# Nanobody substitutions against an Intrasporangium thiamine-binding protein

The target was a thiamine-binding protein from Intrasporangium, possibly a single domain of it.

Target sequence: MLIAFSVAPTVAADDTGSVSDAVASAIRLVRESGLPHRTDAMFTTVEGEWDECMALVKRCCDVIAEVSPRVGLVLKADIRPGFTGELDGKLERLEAALERQDG

Starting nanobody, numbered sequentially like the target: EVQLVESGGGLVQAGGFLRLSCELRGSSSSSYPMAWFRQAPGKEREFVAGMDVSTIYAEFVKGRFTISRDNAKSTVYLQMSSLKPEDTAIYFCARGVLLRRLGNPENINYWGRGTQVTVSS

In silico complex, binder last:
Amino acid sequence: MLIAFSVAPTVAADDTGSVSDAVASAIRLVRESGLPHRTDAMFTTVEGEWDECMALVKRCCDVIAEVSPRVGLVLKADIRPGFTGELDGKLERLEAALERQDG
Amino acid sequence: EVQLVESGGGLVQAGGFLRLSCELRGSSSSSYPMAWFRQAPGKEREFVAGMDVSTIYAEFVKGRFTISRDNAKSTVYLQMSSLKPEDTAIYFCARGVLLRRLGNPENINYWGRGTQVTVSS
Repeated sequence: MLIAFSVAPTVAADDTGSVSDAVASAIRLVRESGLPHRTDAMFTTVEGEWDECMALVKRCCDVIAEVSPRVGLVLKADIRPGFTGELDGKLERLEAALERQDG
Repeated sequence: EVQLVESGGGLVQAGGFLRLSCELRGSSSSSYPMAWFRQAPGKEREFVAGMDVSTIYAEFVKGRFTISRDNAKSTVYLQMSSLKPEDTAIYFCARGVLLRRLGNPENINYWGRGTQVTVSS
């Protein structure tokens, strides 16, 4: 399955140093997880099994919670049993479909 | 900084028992999956056991070893029984992010220094 998620701390701007370190630590958890992943300006997307993805997201939230009394989570899941390589493959299929429509 | 400190290794006769301990120091309150690896001379590190909410074991364990943890003490244990000379190795405590990914050493974030286990015939 694919999960795209974003974790945001809720702290005053004058505590930005420890917040930035916590966000970096959360991103490091994703990079060190062993799951295929991609980070863009708004979301981090991971591919894995349900329990693995949810455990990773939970740990990312816990890292932010160490420095923030509140944690915002936005998460979207694309659940497609029996499929892998969807992180790149979904985009490749979309691009191929757009090319067929153009001509 | 996270530190993993192993203890409990030593010399034991075949068929014997040992309990290895791994104290986790410098960690946050969050719980992470933990594992034991071993490395015999001239061989690669190999996965022995891992745990998070559930446990997984390498096939060669065959019920002889049990991984457990005491969260109040920040300590992970490897209870070893029916020891064989082929179990002779340096045993390493390890921490990663996802239990089912711990079998690959590349997914380990923190390693202990190891504790020697020697099983005499």

All structures and binding outcomes here are computed predictions, with no affinity measurements behind them.

## Candidate 1

P33L in CDR1, with V97M and L98P in CDR3, was predicted to be very harmful. In the parent (the best design so far), binder Pro33 lay against target Arg59. Binder Val97 packed against target Glu32 and Ser33 and hydrogen-bonded to Arg59 through its backbone, while Leu98 rested on target Ser33, Leu35, Glu52 and Leu56. The candidate could not be placed reliably. Proline may have distorted this stretch of CDR3, but its effect was not isolated.

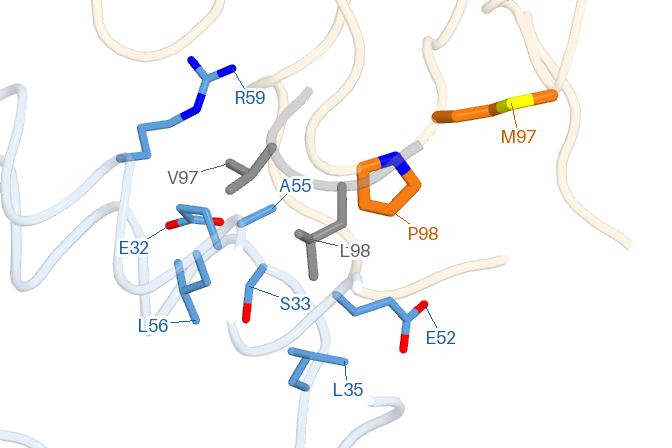
L98P and V97M near target Ser33, Leu35 and Arg59, with old side chains in gray, new ones in orange and target residues in blue. Throughout, dashed lines are the polar contacts of just the one model drawn; some don't hold up in repeat predictions, and the text doesn't count them.

## Candidate 2

With S29Y in CDR1 and L99F in CDR3, predicted affinity decreased. Binder Ser29 had only grazed target Glu66, Leu99 had no lasting contact, and neither new ring found a partner. Binder Ser28 also lost its hydrogen bond to Glu66, and Tyr32 came away from target Leu29, suggesting that CDR1 had shifted. The parent was kept.

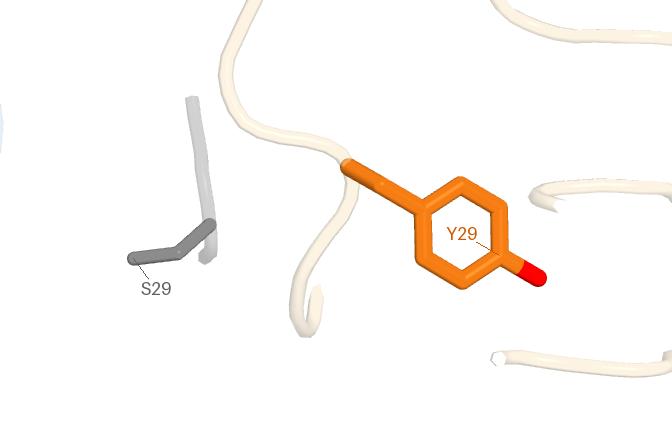
S29Y, with the old binder laid onto the new pose and no target residue close enough to draw.

## Candidate 3

S29Y and L99F, joined by R101F in CDR3, made the modelled interaction much stronger. Binder Arg101 had formed a salt bridge with target Glu52, whereas Phe101 lay on the target loop at Gly34 and Leu35. Binder Asn107 gained a hydrogen bond to the backbone of target Glu32. Meanwhile, binder Pro33 and Asp52 lost their packing and salt bridge, respectively, with target Arg59, and Leu98 left target Leu56.

Tyr29 and Phe99 still had no stable contacts, and only R101F separated this candidate from candidate 2, so it earned the credit in this background. Glycine leaves the backbone exposed and leucine offers a nonpolar surface, which probably suited a flat, hydrophobic ring. This became the parent, with all three substitutions.

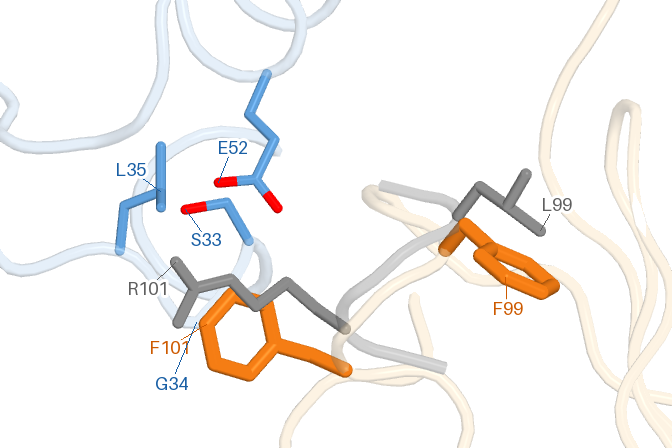
R101F and L99F beside target Ser33, Gly34, Leu35 and Glu52.

## Candidate 4

The combination of S27L in CDR1 with F101Y and N109Y in CDR3 underperformed badly in silico. Binder Leu27, like the serine before it, only brushed target Glu66. Tyr101 sat on target Ser33 and Gly34, giving up Leu35. Tyr109 packed against target Arg28 and Glu32 but lacked the asparagine's hydrogen bond to Glu32, and binder Asn107 lost its bond too. The added packing may have been poor compensation for those polar contacts.

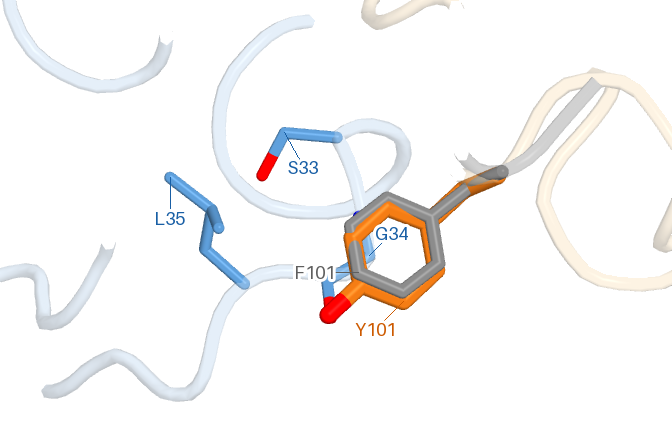
F101Y beside target Ser33, Gly34 and Leu35.

## Candidate 5

Predicted affinity fell sharply with S31Q, Y32W and V97Y. In the parent, binder Ser31 and Val97 hydrogen-bonded to target Arg59 through their backbones, Tyr32 packed against it, and Val97 also touched target Leu29, Glu32 and Ser33. No dependable binding mode emerged for the candidate. Enlarging all three side chains could have crowded the space around Arg59.

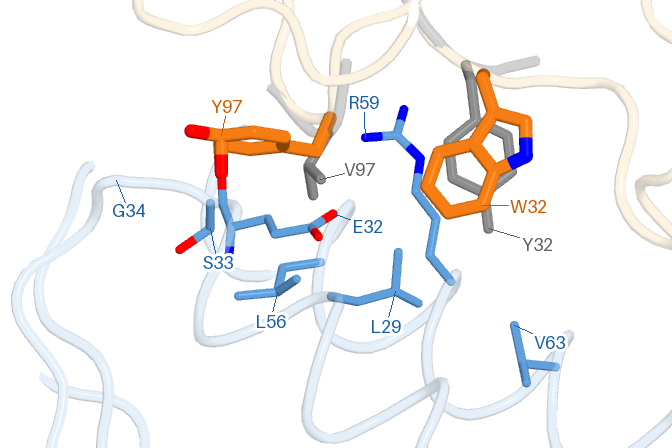
V97Y and Y32W among target Leu29, Glu32, Ser33 and Arg59.

## Candidate 6

Y32D, L98M and I108V made the modelled interaction much weaker. They replaced the binder's ring against target Arg59, its leucine against Ser33, Leu35 and Glu52, and a CDR3 isoleucine that just reached target Glu32. The resulting placement was too uncertain to read. Aspartate could in principle pair with arginine, but it lacks the broad face that tyrosine offers for packing.

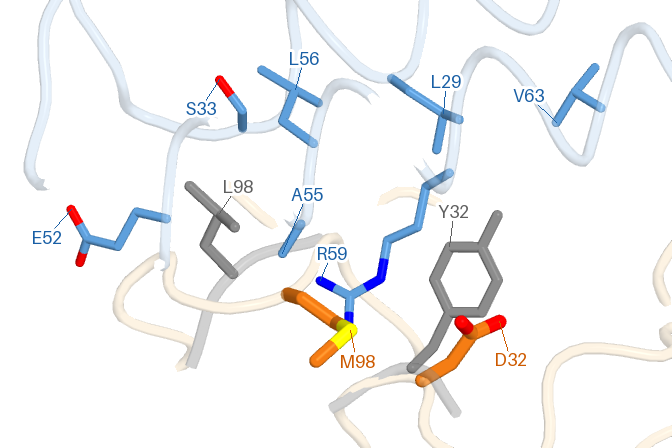
L98M and Y32D laid onto the parent's pose, near target Leu29, Glu52 and Arg59.

## Candidate 7

Together, P33A, V97P and F101K were predicted to be strongly harmful. Binder Pro33 had been marginal against target Arg59, but Val97 and Phe101 were well engaged. The candidate had no convincing docked position. Proline may have bent the backbone that bonded to Arg59, and lysine put a charge where a ring had covered target Gly34 and Leu35.

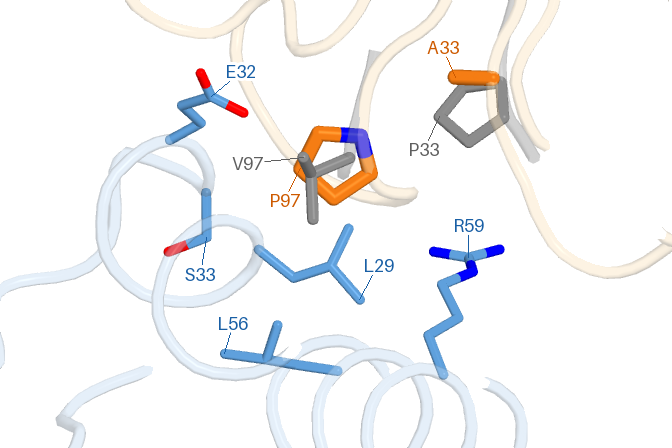
V97P and P33A laid onto the parent's pose, near target Glu32, Ser33 and Arg59.

## Candidate 8

S28D in CDR1 and I108L in CDR3 decreased predicted affinity. The binder's faint contacts from these positions, to target Glu66 and Glu32 respectively, both disappeared, although binder Asp52 regained its salt bridge with target Arg59. Repulsion between the new aspartate and Glu66 was a plausible but untested cause.

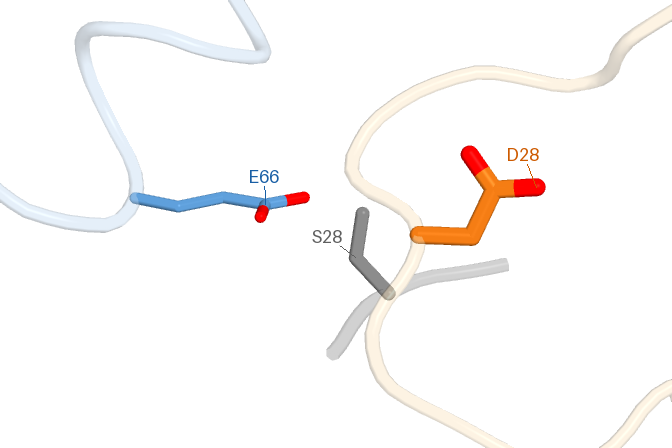
S28D near target Glu66.

## Candidate 9

The CDR1 pair S27N and S31T outperformed the parent in silico. Their own contacts were unchanged: binder Asn27 skimmed target Glu66, and Thr31 kept the backbone hydrogen bond to target Arg59. The gains came elsewhere. Binder Tyr29 formed a backbone hydrogen bond to Glu66, Ser30 packed against target Asp62, and the CDR2 residue Asp52 paired with Arg59 again.

One or both substitutions may have settled CDR1 against the target helix, perhaps helped by threonine's more restrictive branched side chain. Both were carried forward in the new parent.

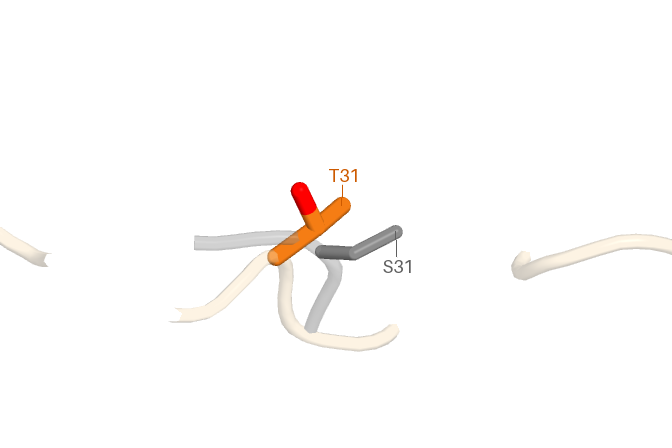
S31T, with no target residue close enough to draw.

## Candidate 10

A large drop in predicted affinity followed Y32R in CDR1 and Y110L in CDR3. Binder Tyr32 had packed against target Leu29 and Arg59. Arg32 kept only the Arg59 contact and brought two positive charges close together, which was probably unfavorable. Binder Thr31 lost its bond to Arg59, although Pro33 now packed there. Leu110 gave up the tyrosine's light touch on target Arg28.

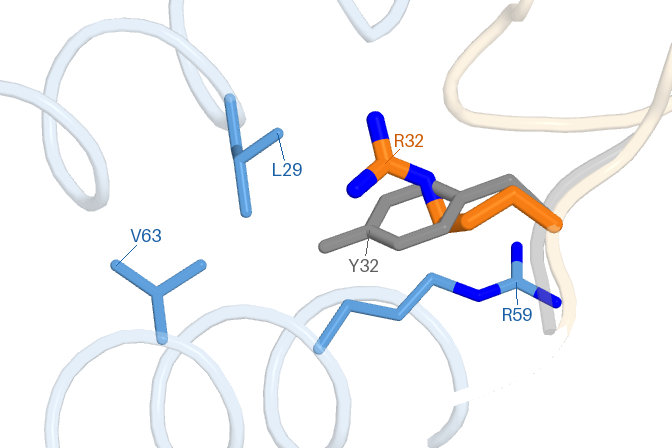
Y32R beside target Leu29, Arg59 and Val63.

## Candidate 11

P33N, D52R and L98F were predicted to be highly harmful. Binder Pro33 had little contact to lose, but D52R turned the salt-bridge partner of target Arg59 into a like charge. L98F added bulk where leucine had met target Ser33, Leu35 and Glu52. With no trustworthy model of the complex, repulsion and crowding remained only possibilities.

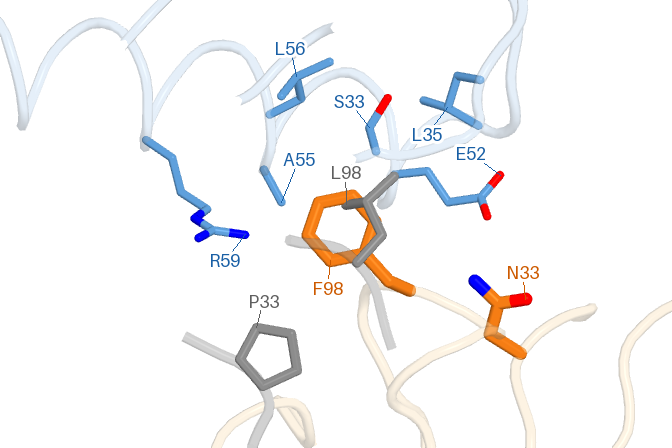
L98F and P33N near target Leu35, Glu52 and Arg59.

## Candidate 12

The modelled interaction became far weaker with L98F and Y110E. Binder Phe98 touched the same target residues as leucine had, and Glu110 turned a glancing contact with target Arg28 into a salt bridge. However, binder Tyr29 lost its bond to target Glu66, Ser30 its packing on Asp62, and Asp52 its bridge to Arg59. The binder may have shifted, gaining at one edge while losing more at the other.

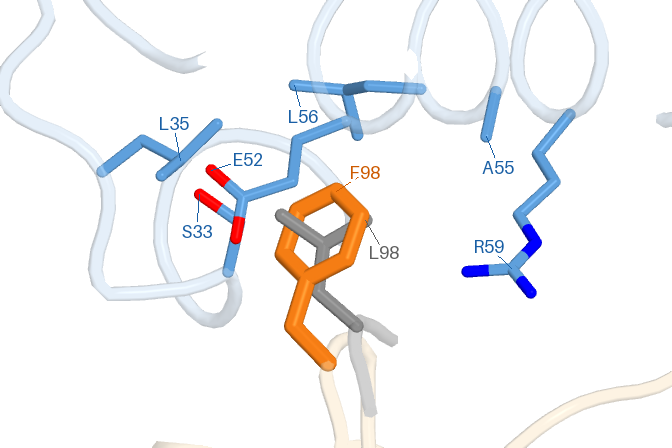
L98F among target Ser33, Leu35, Glu52 and Leu56.

## Candidate 13

V97E, N109Q and Y110I, all in CDR3, greatly decreased predicted affinity. Binder Val97 had nestled against target Leu29, Glu32 and Ser33, Asn109 had hydrogen-bonded to Glu32, and Tyr110 had grazed target Arg28. The candidate's position was unresolved. A glutamate beside Glu32 might have been repelled, and the longer glutamine might have spoiled the hydrogen-bond geometry.

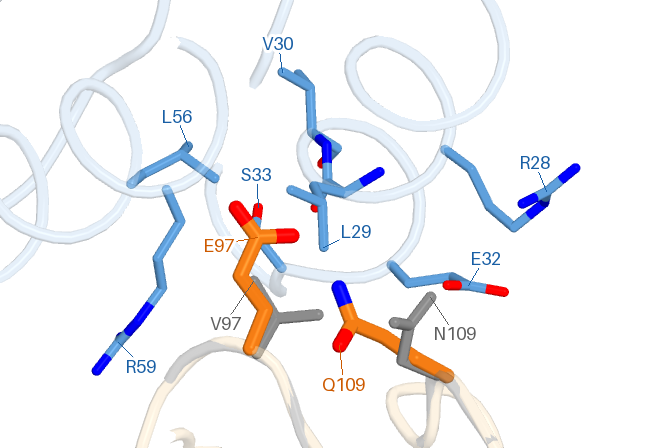
V97E and N109Q laid onto the parent's pose, near target Leu29, Glu32 and Ser33.

## Candidate 14

A candidate carrying Y32Q and L98S underperformed by a wide margin in silico. Binder Tyr32 had covered target Leu29 and Arg59, and Leu98 had covered Ser33, Leu35 and Glu52. No reliable complex was obtained, possibly because the smaller, polar replacements buried too little nonpolar surface.

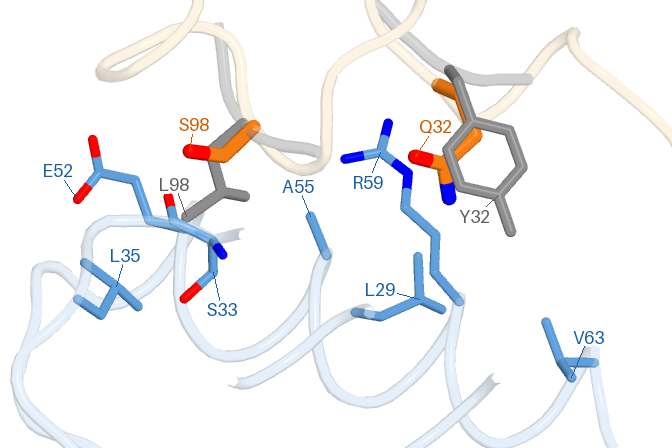
L98S and Y32Q laid onto the parent's pose, near target Leu29, Leu35 and Arg59.

## Candidate 15

S30H, R100K and F101Y made the modelled interaction much weaker. Each binder position kept its partners: His30 bonded to and packed on target Asp62, Lys100 bridged to Glu52 as arginine had, and Tyr101 lay on Gly34 and Leu35. Binder Pro33 gained packing on target Arg59, but Tyr29 lost its contacts with target Asp62, Ala65 and Glu66. The larger histidine may have displaced its neighbor, though the three effects could not be separated.

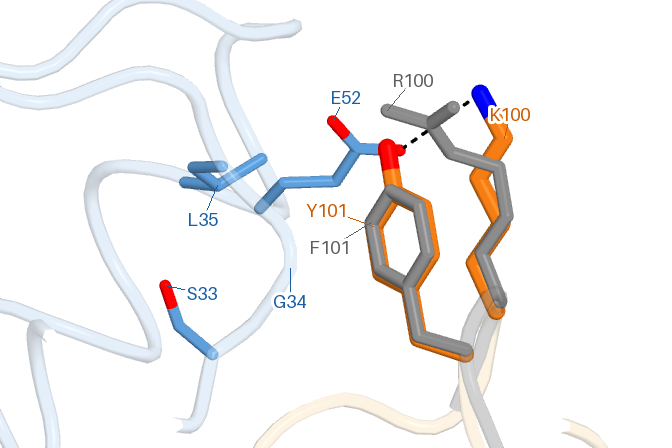
F101Y and R100K beside target Gly34, Leu35 and Glu52.

## Candidate 16

The CDR3 substitutions V97I, R100K and I108L were predicted to be very harmful. Binder Ile97 reproduced valine's contacts, Lys100 kept the bridge to target Glu52 and also packed against it, and Phe101 additionally reached target Ser33. Only the faint contact from binder position 108 to target Glu32 disappeared. The contacts did not explain so large a decline.

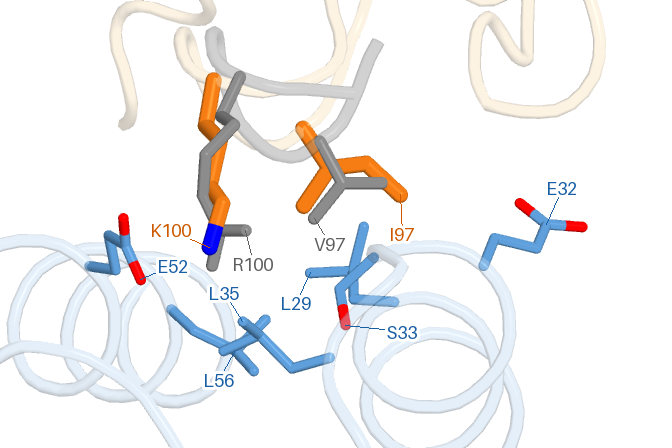
V97I and R100K near target Leu29, Glu32, Ser33 and Glu52.

## The final design and what the target favors

Candidate 9 was the best overall, carrying S27N, S29Y, S31T, L99F and R101F. It far outperformed the starting nanobody in silico and had a confidently modelled interface.

Final sequence: EVQLVESGGGLVQAGGFLRLSCELRGNSYSTYPMAWFRQAPGKEREFVAGMDVSTIYAEFVKGRFTISRDNAKSTVYLQMSSLKPEDTAIYFCARGVLFRFLGNPENINYWGRGTQVTVSS

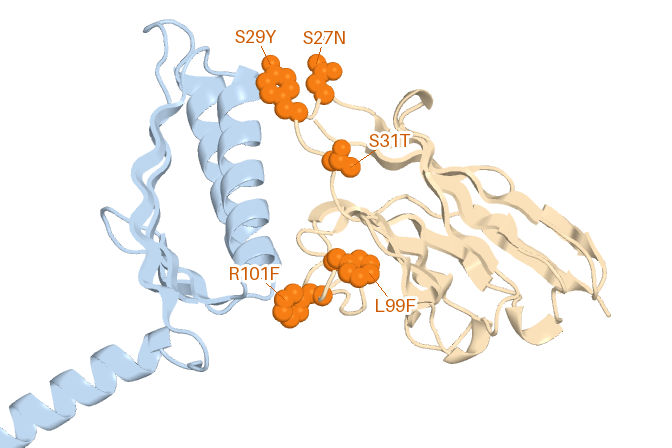
The whole final complex, with the target in pale blue, the binder in pale orange and side chains that differ from the start as orange spheres.

The predictions favored a hydrophobic ring at binder position 101, over target Gly34 and Leu35, and R101F was the only substitution whose benefit was isolated. They also favored keeping compact Val97 against target Leu29, Glu32 and Ser33, aliphatic Leu98 against Ser33, Leu35 and Glu52, and aromatic Tyr32 against Leu29 and Arg59.

Polar contacts surrounded this core. Target Arg59 paired with binder Asp52 and with the backbones of Thr31 and Val97, target Glu52 with binder Arg100, and target Glu32 with binder Asn107 and Asn109. In CDR1, small polar Ser30 bonded to target Asp62, while Tyr29 lay along Asp62, Ala65 and Glu66.

The predictions argued against positive charge near target Arg59, acidic residues near Glu32 or Glu66, and proline or altered size at binder positions 97 and 98. Even conservative changes such as F101Y, R100K and I108L appeared only in candidates predicted to bind more weakly. All of these were tested in combination, so the warnings are tentative for any single substitution.